The binder covers a mixed surface on a bacterial DUF5615 domain-containing protein: a strand rich in arginine, a loop presenting leucine and histidine, and hydrophobic patches drawn from helices and strands. All structures and binding outcomes here come from prediction, and none has been measured.

Target sequence: MIKFLLDQNLSPKTVAFLRSLGWEAKDLRELGKSGADDHEIYELAKAGNWIFVTYDLDFSRRFMADKKLEGLILLRVHPQTVEILHPVLQDFLQKVKPEDLRGSIATLELHRYRLRKVRG

Starting antibody Fv: VH: QVQLVQSGAEVKKPGSSVKVSCKASGGTLNKHKVHWVRQAPGQGLEWMGIIYPNTGNAYYNQRFKGRVTITADESTSTAYMELSSLRSEDTAVYYCAREEDYFDSSGYLGVWGQGTLVTVSS VL: DIVMTQTPLSLSVTPGQPASISCRSSQSLLDIFGDSLLHWYLQKPGQSPQLLIYEASNRFSGVPDRFSGSGSGTDFTLKISRVEAEDVGVYYCMQFLEVPLTFGQGTKLEIK

Structure prediction before any mutation:
Amino acid sequence: MIKFLLDQNLSPKTVAFLRSLGWEAKDLRELGKSGADDHEIYELAKAGNWIFVTYDLDFSRRFMADKKLEGLILLRVHPQTVEILHPVLQDFLQKVKPEDLRGSIATLELHRYRLRKVRG
Amino acid sequence: QVQLVQSGAEVKKPGSSVKVSCKASGGTLNKHKVHWVRQAPGQGLEWMGIIYPNTGNAYYNQRFKGRVTITADESTSTAYMELSSLRSEDTAVYYCAREEDYFDSSGYLGVWGQGTLVTVSS
Amino acid sequence: DIVMTQTPLSLSVTPGQPASISCRSSQSLLDIFGDSLLHWYLQKPGQSPQLLIYEASNRFSGVPDRFSGSGSGTDFTLKISRVEAEDVGVYYCMQFLEVPLTFGQGTKLEIK
């Protein structure tokens, strides 16, 4: 079952939103891992089979190079308000096959979504 | 082959509103995003906004400052664009365009409606 | 907003001769995957725009192979190897990287 781990810079409202759609979701704060480095995030995601959700472009680029996370959703939505983000998330999650998120990077923008396998 | 068929030309007075329809024929709007683009006489193309027909969520170019409302009726495969508080500079041909959107695509606008001329004059 | 600048704004070409249209963006159009989100459209007289090239270099279905696109990042070129009478119209580049989506000013192609 697909599970989402949210970066600490996302609103707690977004965790609640994903749960309201029926998804298992937690953020790094709920796991007591505020300020976790990339290695710790990787280990958490690997151990729990979490899909990591973030606005962090630099982390996402490292994920593509390293291919170590179980999956990643890169948010490219601006402004970064829940009123803008949540409809985009809802539309994406209605269209995506959950199995295709594993080993993939998805980018979410207002006008398009991209999904690409990165784990070999 | 899918076609986008738009409602007919309209003549409007300043201060009124117009609602243009865009219906998919020979296909559907399901899983496709719909954009609205306008072109004033002798001018270039201007993007107005986008709608996700399956959720009804729409996003707008800030230039229109809430004068534009884009809606869709998924059951009839029809999108609508309403522009309020019309001014003479809103005289333009209004196009709908369907994004050729398979999930992993770039989202290009491959199918366009025929255009709807809206003339705003006193 | 991303500004798209086309040059020239007008072209007059003898049939059978090549044509080249430049498009420059105010910022890189590369996405995280390295794709350039730049599309080219042709609007023939009295018609709706029609897609020619997507993602800088990919020819859309049914577009003749005399049309080609190149470039990456901020500088893009549309080439027509041999101009035909049916190629008359206005050519637009469009960025698809971020909203608001924006077009170049257009390049009007005419036959001498």
């Amino acid at each position: 079952m697909i599970k989402f781990l949210l970066d600490q810079n996302l609103s707690p409202k977004t965790v609640a939103f994903l749960r309201s759609l029926g998804w298992e979701a937690k953020d790094l704060r709920e796991l007591g891992k505020s300020g976790a480095d990339d290695h710790e995030i990787y280990e958490l995601a690997k151990a729990g089979n979490w899909i990591f959700v973030t606005y962090d472009l630099d982390f996402s680029r490292r994920f593509m190079a390293d291919k170590k996370l179980e999956g990643l959703i890169l948010l490219r939505v601006h402004p970064q308000t829940v009123e803008i983000l949540h409809p985009v998330l809802q539309d994406f999650l209605q269209k995506v096959k959950p199995e295709d998120l594993r080993g993939s990077i998805a980018t979410l923008e207002l006008h398009r979504y991209r999904l690409r396998k990165v784990r070999g | 082959q899918v076609q986008l068929v738009q409602s007919g030309a309209e003549v409007k007075k300043p201060g009124s509103s117009v609602k243009v329809s865009c219906k998919a024929s020979g296909g559907t709007l399901n899983k496709h995003k719909v954009h609205w683009v306008r072109q004033a006489p002798g001018q270039g193309l201007e993007w107005m906004g986008i709608i996700y027909p399956n959720t009804g969520n729409a996003y707008y170019n800030q230039r229109f400052k809430g004068r534009v409302t884009i809606t869709a009726d998924e059951s009839t495969s029809t999108a609508y664009m309403e522009l309020s508080s019309l001014r003479s500079e809103d005289t333009a041909v209004y196009y709908c365009a369907r994004e050729e959107d398979y999930f992993d695509s770039s989202g290009y606008l491959g199918v366009w409606g025929q255009g709807t001329l809206v003339t705003v004059s006193s | 907003d991303i500004v798209m600048t086309q040059t020239p704004l007008s072209l007059s070409v003898t049939p059978g001769q090549p044509a080249s249209i430049s498009c420059r963006s105010s910022q890189s159009l590369l996405d995280i995957f390295g794709d350039s989100l730049l599309h080219w459209y042709l609007q023939k007289p009295g018609q709706s725009p029609q897609l020619l090239i997507y993602e800088a270099s990919n020819r859309f279905s049914g577009v003749p192979d005399r049309f080609s696109g190149s470039g990456s990042g901020t500088d893009f070129t549309l080439k027509i190897s041999r101009v035909e009478a049916e190629d008359v119209g206005v050519y637009y580049c469009m960025q698809f990287l971020e909203v608001p989506l924006t077009f170049g000013q257009g390049t009007k192609l005419e036959i001498k």

Numbering runs sequentially along each chain. Binder residues are marked heavy or light, and unmarked residues belong to the target.

## Design 1: heavy D104S/light F33L

Heavy D104, in CDR-H3, grazes R114 and L115. Light F33, in CDR-L1, lies against M64, I105, T107, R114 and R116. Do serine and leucine make this a better binder?

Prediction: No, a far worse one than the start. No reliable pose emerges. Leucine may cover the broad patch less well than a flat ring, but the effects of the edits cannot be separated.

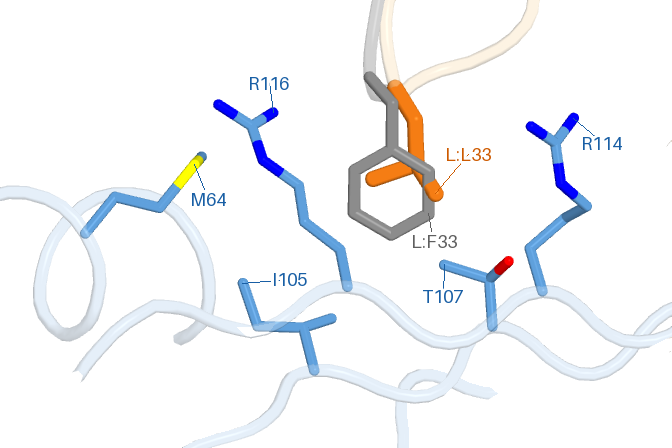
Light F33L beside M64, I105, T107, R114 and R116, with the old side chain gray, the new one orange and target residues blue. Dashes in these pictures mark polar contacts in a single prediction; the discussion ignores those that don't recur across predictions.

## Design 2: light I32W/F33S/D35Q

Light I32 rests on L57, M64 and L74, light F33 covers the adjoining patch, and light D35 forms salt bridges with R114 and R116. Does rewriting this stretch of CDR-L1 weaken binding?

Prediction: Yes, severely, and the binder cannot be placed with confidence. Crowding by tryptophan, loss of the phenyl ring and loss of a negative charge could each contribute.

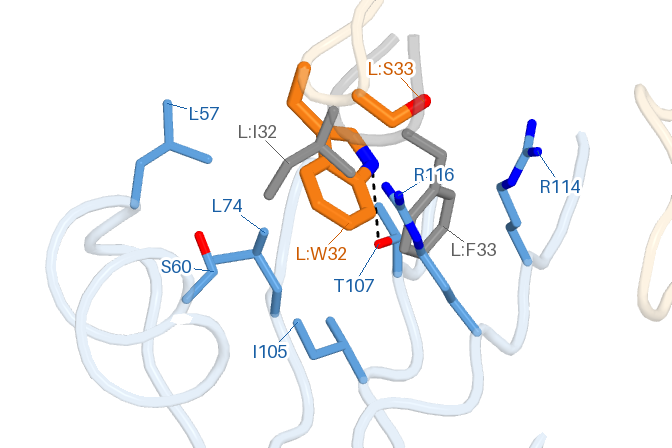
Light I32W/F33S among L57, L74, I105, T107, R114 and R116.

## Design 3: heavy Y59G/D104K

Heavy Y59, in CDR-H2, leans on L110 in the target's loop, while heavy D104 sits at the edge of R114 and L115. How should this variant rank against the best design so far, still the start?

Prediction: Far below it, with no dependable pose. Glycine removes a packing surface and lysine brings positive charge near an arginine, so either could be responsible.

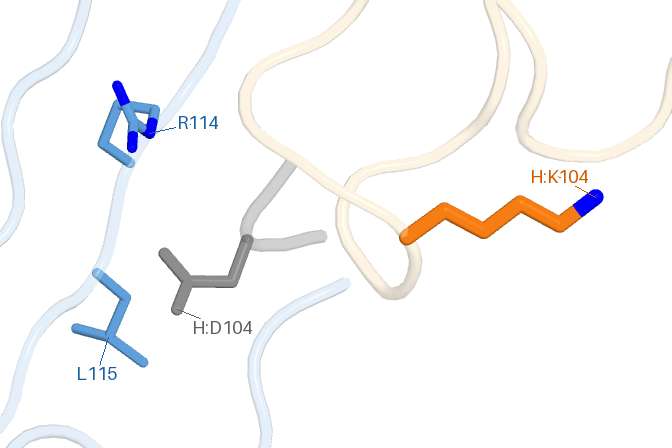
Heavy D104K near R114 and L115, laid onto the earlier design's pose.

## Design 4: heavy E99D/light F33D

Heavy E99, in CDR-H3, only brushes H111 and R112. Light F33 spans M64, I105 and T107 as well as R114 and R116. Is binding lost with aspartate at both positions?

Prediction: No, it is roughly preserved, though the edits are not carried forward. Light D33 lies against R114 and forms salt bridges with R114 and R116, while heavy D99 has no lasting contact. The pose shifts: heavy Y52 moves from D91 to K95, and heavy K33 and heavy I50 leave H111. Charge pairing may compensate for the lost hydrophobic packing.

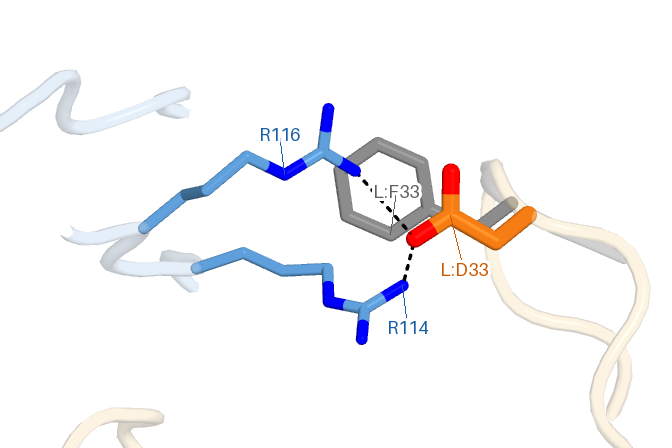
Light F33D with R114 and R116, the old binder laid onto the new pose.

## Design 5: light F33I/L101T

Light F33 covers the patch around I105, and light L101, in CDR-L3, sits against H111. Do isoleucine and threonine give better affinity than the start has?

Prediction: No, much poorer affinity, and no trustworthy pose. Isoleucine offers neither a ring's breadth nor an acid's charge, and threonine may be too short to support H111. Which matters more is unresolved.

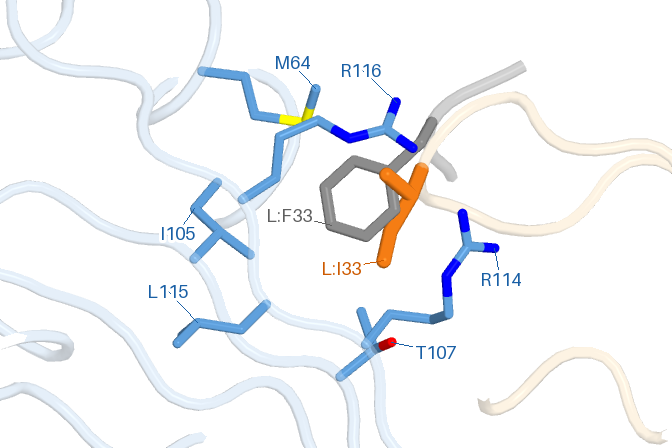
Light F33I near M64, I105, T107, R114 and R116, laid onto the earlier design's pose.

## Design 6: heavy T55N/light I32Y/light L97G

Heavy T55, in CDR-H2, touches D91, and light I32 meets L57, M64 and L74. The backbone of light L97, in CDR-L3, hydrogen-bonds to H111. Do these edits make a better binder?

Prediction: No, a much worse one. Its placement is too uncertain for contacts to explain why. Tyrosine, like tryptophan, may be too bulky at light 32, and glycine may loosen CDR-L3.

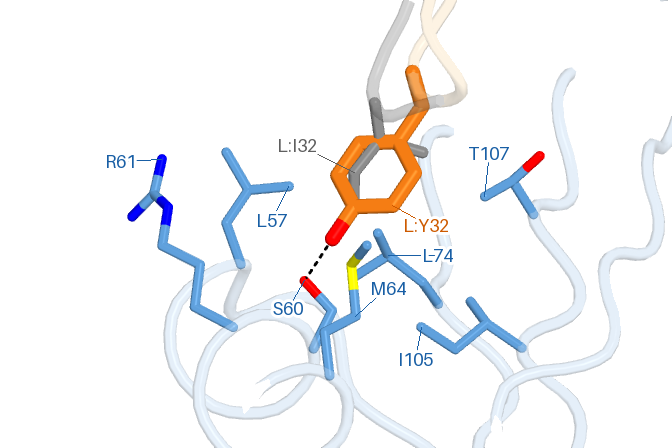
Light I32Y among L57, S60, R61, M64 and L74.

## Design 7: light D35Y/V99W

Light D35 pairs with R114 and R116, and light V99, in CDR-L3, nestles against L110 and H111. Do large aromatic side chains here weaken binding?

Prediction: Yes, greatly, leaving no convincing pose. Tyrosine cannot form the salt bridges, and tryptophan may crowd the target's loop. Both designs that remove light D35 fare badly, but neither isolates it.

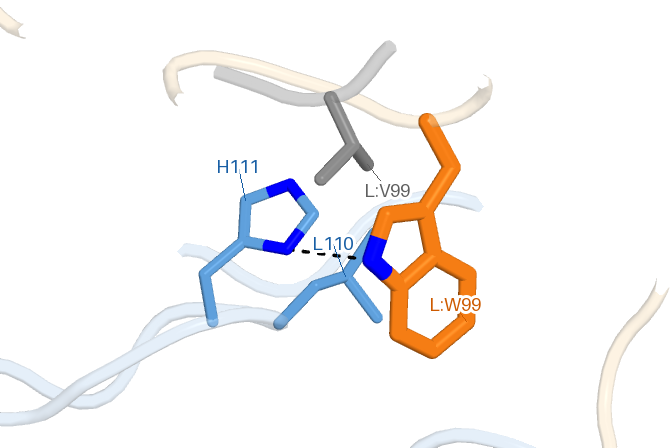
Light V99W beside L110 and H111.

## Design 8: heavy D104I

Heavy D104, with its glancing contact to R114 and L115, now changes alone. Where should the isoleucine variant rank against the start?

Prediction: About level with it, so the start stays. Heavy I104 merely skims L115, while heavy Y59 gains contact with I84 and the backbone of heavy K31 bonds to K95. The aspartate seems dispensable in this setting. That casts suspicion on the partner edits in designs 1 and 3, although serine and lysine need not behave like isoleucine.

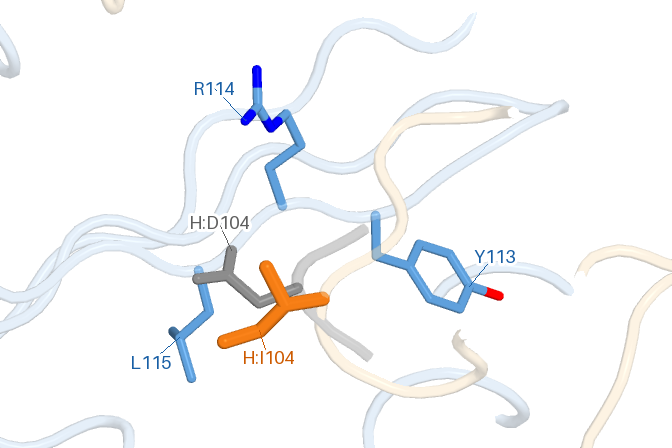
Heavy D104I near Y113, R114 and L115.

## Design 9: heavy Y102F

Heavy Y102, in CDR-H3, makes no consistent contact with the target. Is binding lost when its hydroxyl goes?

Prediction: No, binding is gained, and this becomes the best design so far. Heavy F102 settles against K95, although heavy Y52 loses contact with Y113. Without a hydroxyl to keep solvated, the ring probably lies more easily along the hydrocarbon part of the lysine.

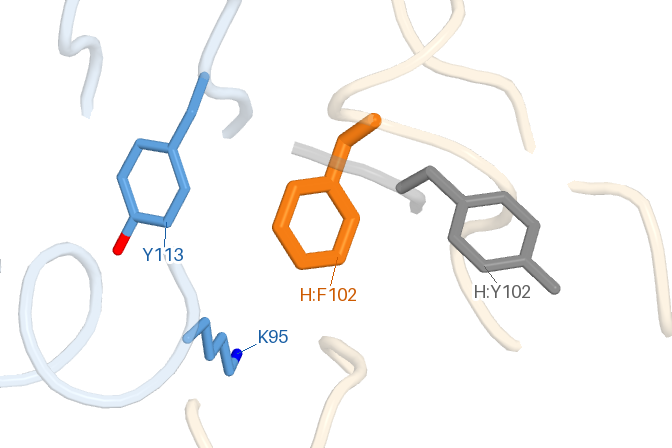
Heavy Y102F with K95 and Y113, the old binder laid onto the new pose.

## Design 10: heavy S106P/light F96T

Heavy S106, in CDR-H3, just reaches R114. Light F96, in CDR-L3, presses on H111 and R112 and hydrogen-bonds to both through its backbone. Do proline and threonine give better affinity than design 9 has?

Prediction: Yes, far better affinity, and both edits are carried forward. Light T96 keeps the backbone bonds without the packing, and heavy P106 lightly touches R112 and R114. Heavy K33 gains a salt bridge with D91, and heavy D104 bonds to Y113 backbone to backbone. Some contacts go, including the bond from light L97 to H111. Proline may steady CDR-H3, or the smaller threonine may let the loops settle closer; neither is tested alone.

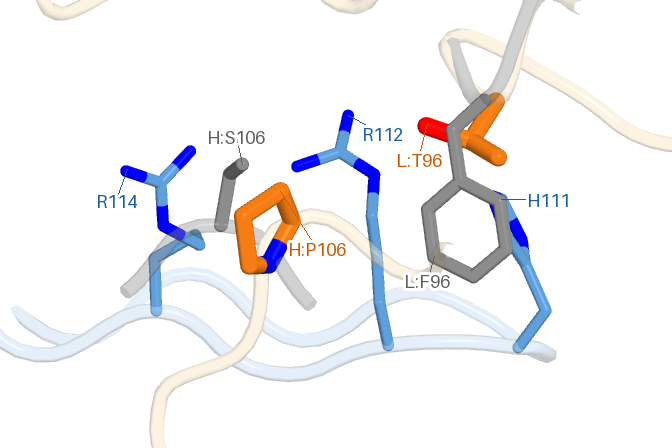
Heavy S106P/light F96T around H111, R112 and R114.

## Design 11: heavy G107I

Heavy G107 follows the new proline and scarcely meets R112. Does giving it a branched side chain make a better binder?

Prediction: No, a far worse one than design 10. Heavy I107 does pack against R112, but heavy F102 leaves K95, and the backbone bonds from heavy D104 to Y113 and heavy K31 to K95 disappear. The loop probably needs glycine's small size or flexibility, so one added contact can cost others.

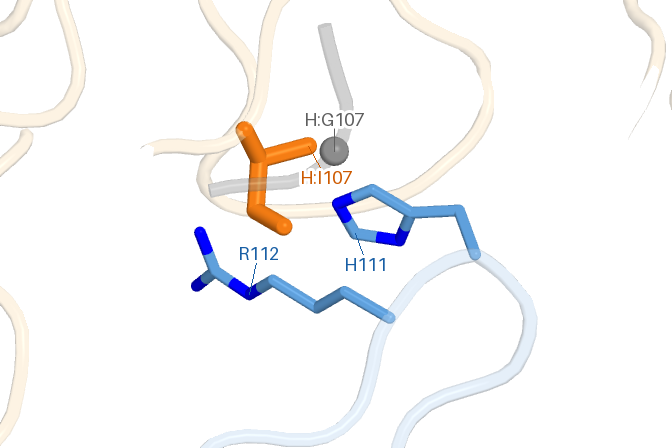
Heavy G107I beside H111 and R112.

## Design 12: heavy N54K/heavy N57W/light I32V

In CDR-H2, heavy N54 hydrogen-bonds to D91 and Q94, and heavy N57 rests on P87. Light I32 now contacts L57 and M64. Do these edits weaken binding relative to design 10?

Prediction: No, they strengthen it, and all are kept. Heavy W57 spreads across I84, P87 and L110, while heavy K54 gives up the hydrogen bonds and only grazes Q94. Light V32 sits on L57 and L74, and light V99 regains L110. Tryptophan's wider hydrophobic coverage is a plausible cause, though the gain belongs to the edits as a set.

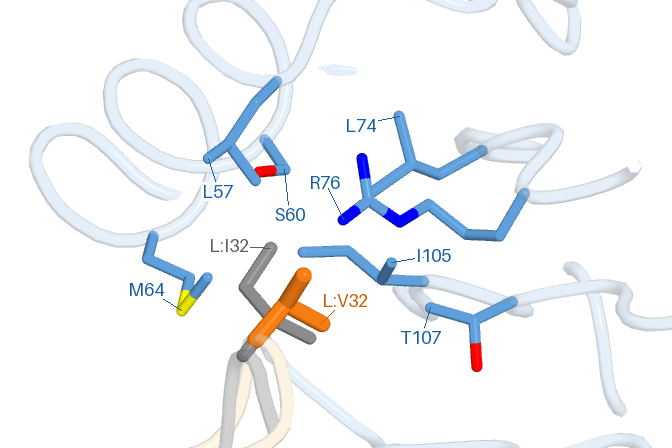
Light I32V among L57, M64, L74, I105 and T107.

## Design 13: heavy F103Y/light L37F/light E55Q

Heavy F103, in CDR-H3, lies among F92, K95, V96 and L115. Light L37, in CDR-L1, touches R112, and light E55, in CDR-L2, forms a salt bridge with R114. How should this variant rank against design 12?

Prediction: Roughly level, so design 12 stays. Heavy Y103 keeps its packing and adds a hydrogen bond to D100, and light F37 reaches both R112 and R114. However, R114 loses its salt bridges with light 55 and heavy D104. The gains and losses may cancel.

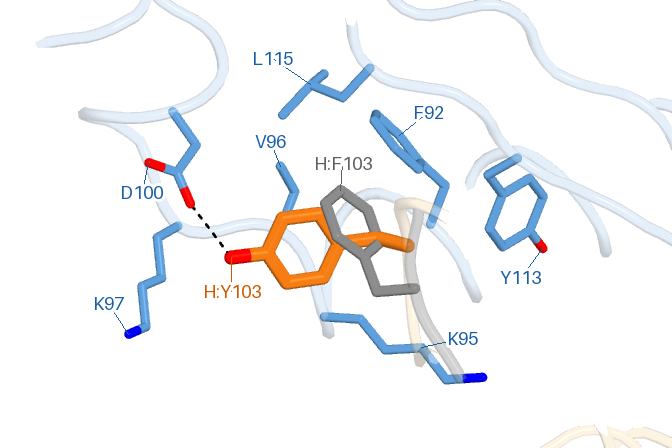
Heavy F103Y among F92, K95, V96, D100 and L115.

## Design 14: heavy F102W/light T96P

Heavy F102 lies along K95, and the backbone of light T96 bonds to H111 and R112. Is binding lost with tryptophan and proline?

Prediction: Yes, it declines from design 12. Heavy W102 still meets K95, but light P96 keeps only the bond to H111, and light L97 also loses its backbone bond to R112. New salt bridges, from heavy D104 to R116 and light D31 to R112, apparently do not compensate. Proline may distort CDR-L3, though the larger ring could share the blame.

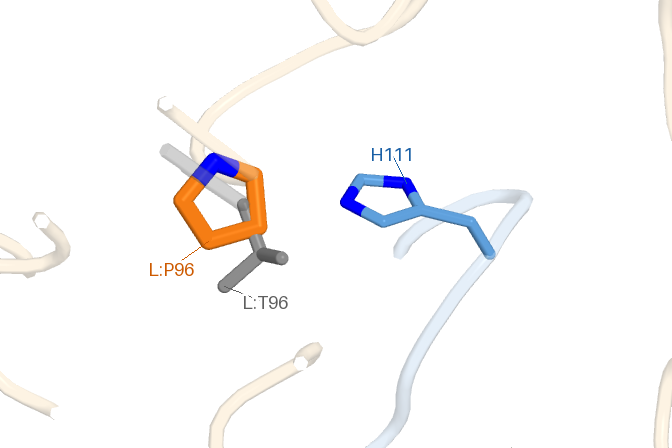
Light T96P beside H111.

## What this target wants

The best design overall is design 12, which carries heavy N54K/N57W/Y102F/S106P and light I32V/F96T. It is predicted to bind far better than the start, with a confidently modelled interface.

Final sequence: VH: QVQLVQSGAEVKKPGSSVKVSCKASGGTLNKHKVHWVRQAPGQGLEWMGIIYPKTGWAYYNQRFKGRVTITADESTSTAYMELSSLRSEDTAVYYCAREEDFFDSPGYLGVWGQGTLVTVSS VL: DIVMTQTPLSLSVTPGQPASISCRSSQSLLDVFGDSLLHWYLQKPGQSPQLLIYEASNRFSGVPDRFSGSGSGTDFTLKISRVEAEDVGVYYCMQTLEVPLTFGQGTKLEIK

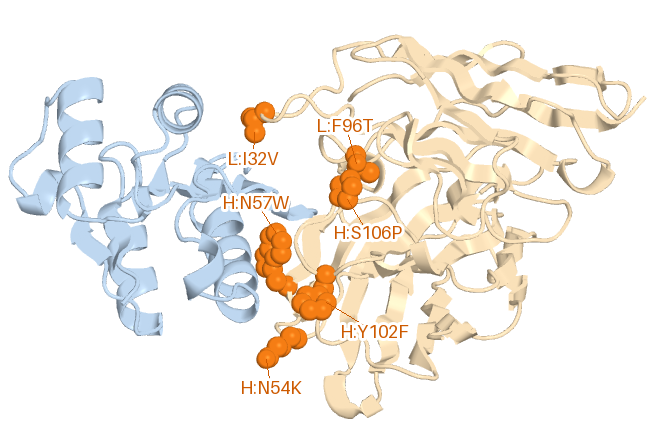
The whole final complex, with the target pale blue, the binder pale orange and side chains that differ from the start as orange spheres.

The predictions favor acidic side chains facing R114 and R116, supplied by light D31, light D35 and light E55. Heavy D104 joins them, though it is replaceable in the starting design.

On the hydrophobic patches, they favor aromatic rings: heavy W57 over I84, P87 and L110, heavy F102 along K95, heavy F103 by F92 and V96, and light F33 over M64 and I105. Aspartate at light 33 is tolerated in a shifted pose alongside heavy E99D. Light 32 suits a modest aliphatic residue.

Loop shape also appears to matter. The favored combination has proline at heavy 106, glycine at heavy 107 and threonine at light 96, with the CDR-L3 backbone bonded to H111 and R112.

The clearest thing to avoid is a bulky residue such as isoleucine at heavy 107. On the weaker evidence of combined edits, the predictions also disfavor large aromatics at light 32 or light 99, leucine, isoleucine or serine at light 33, proline at light 96, trimming heavy Y59 or light L101, and removing the charge of light D35.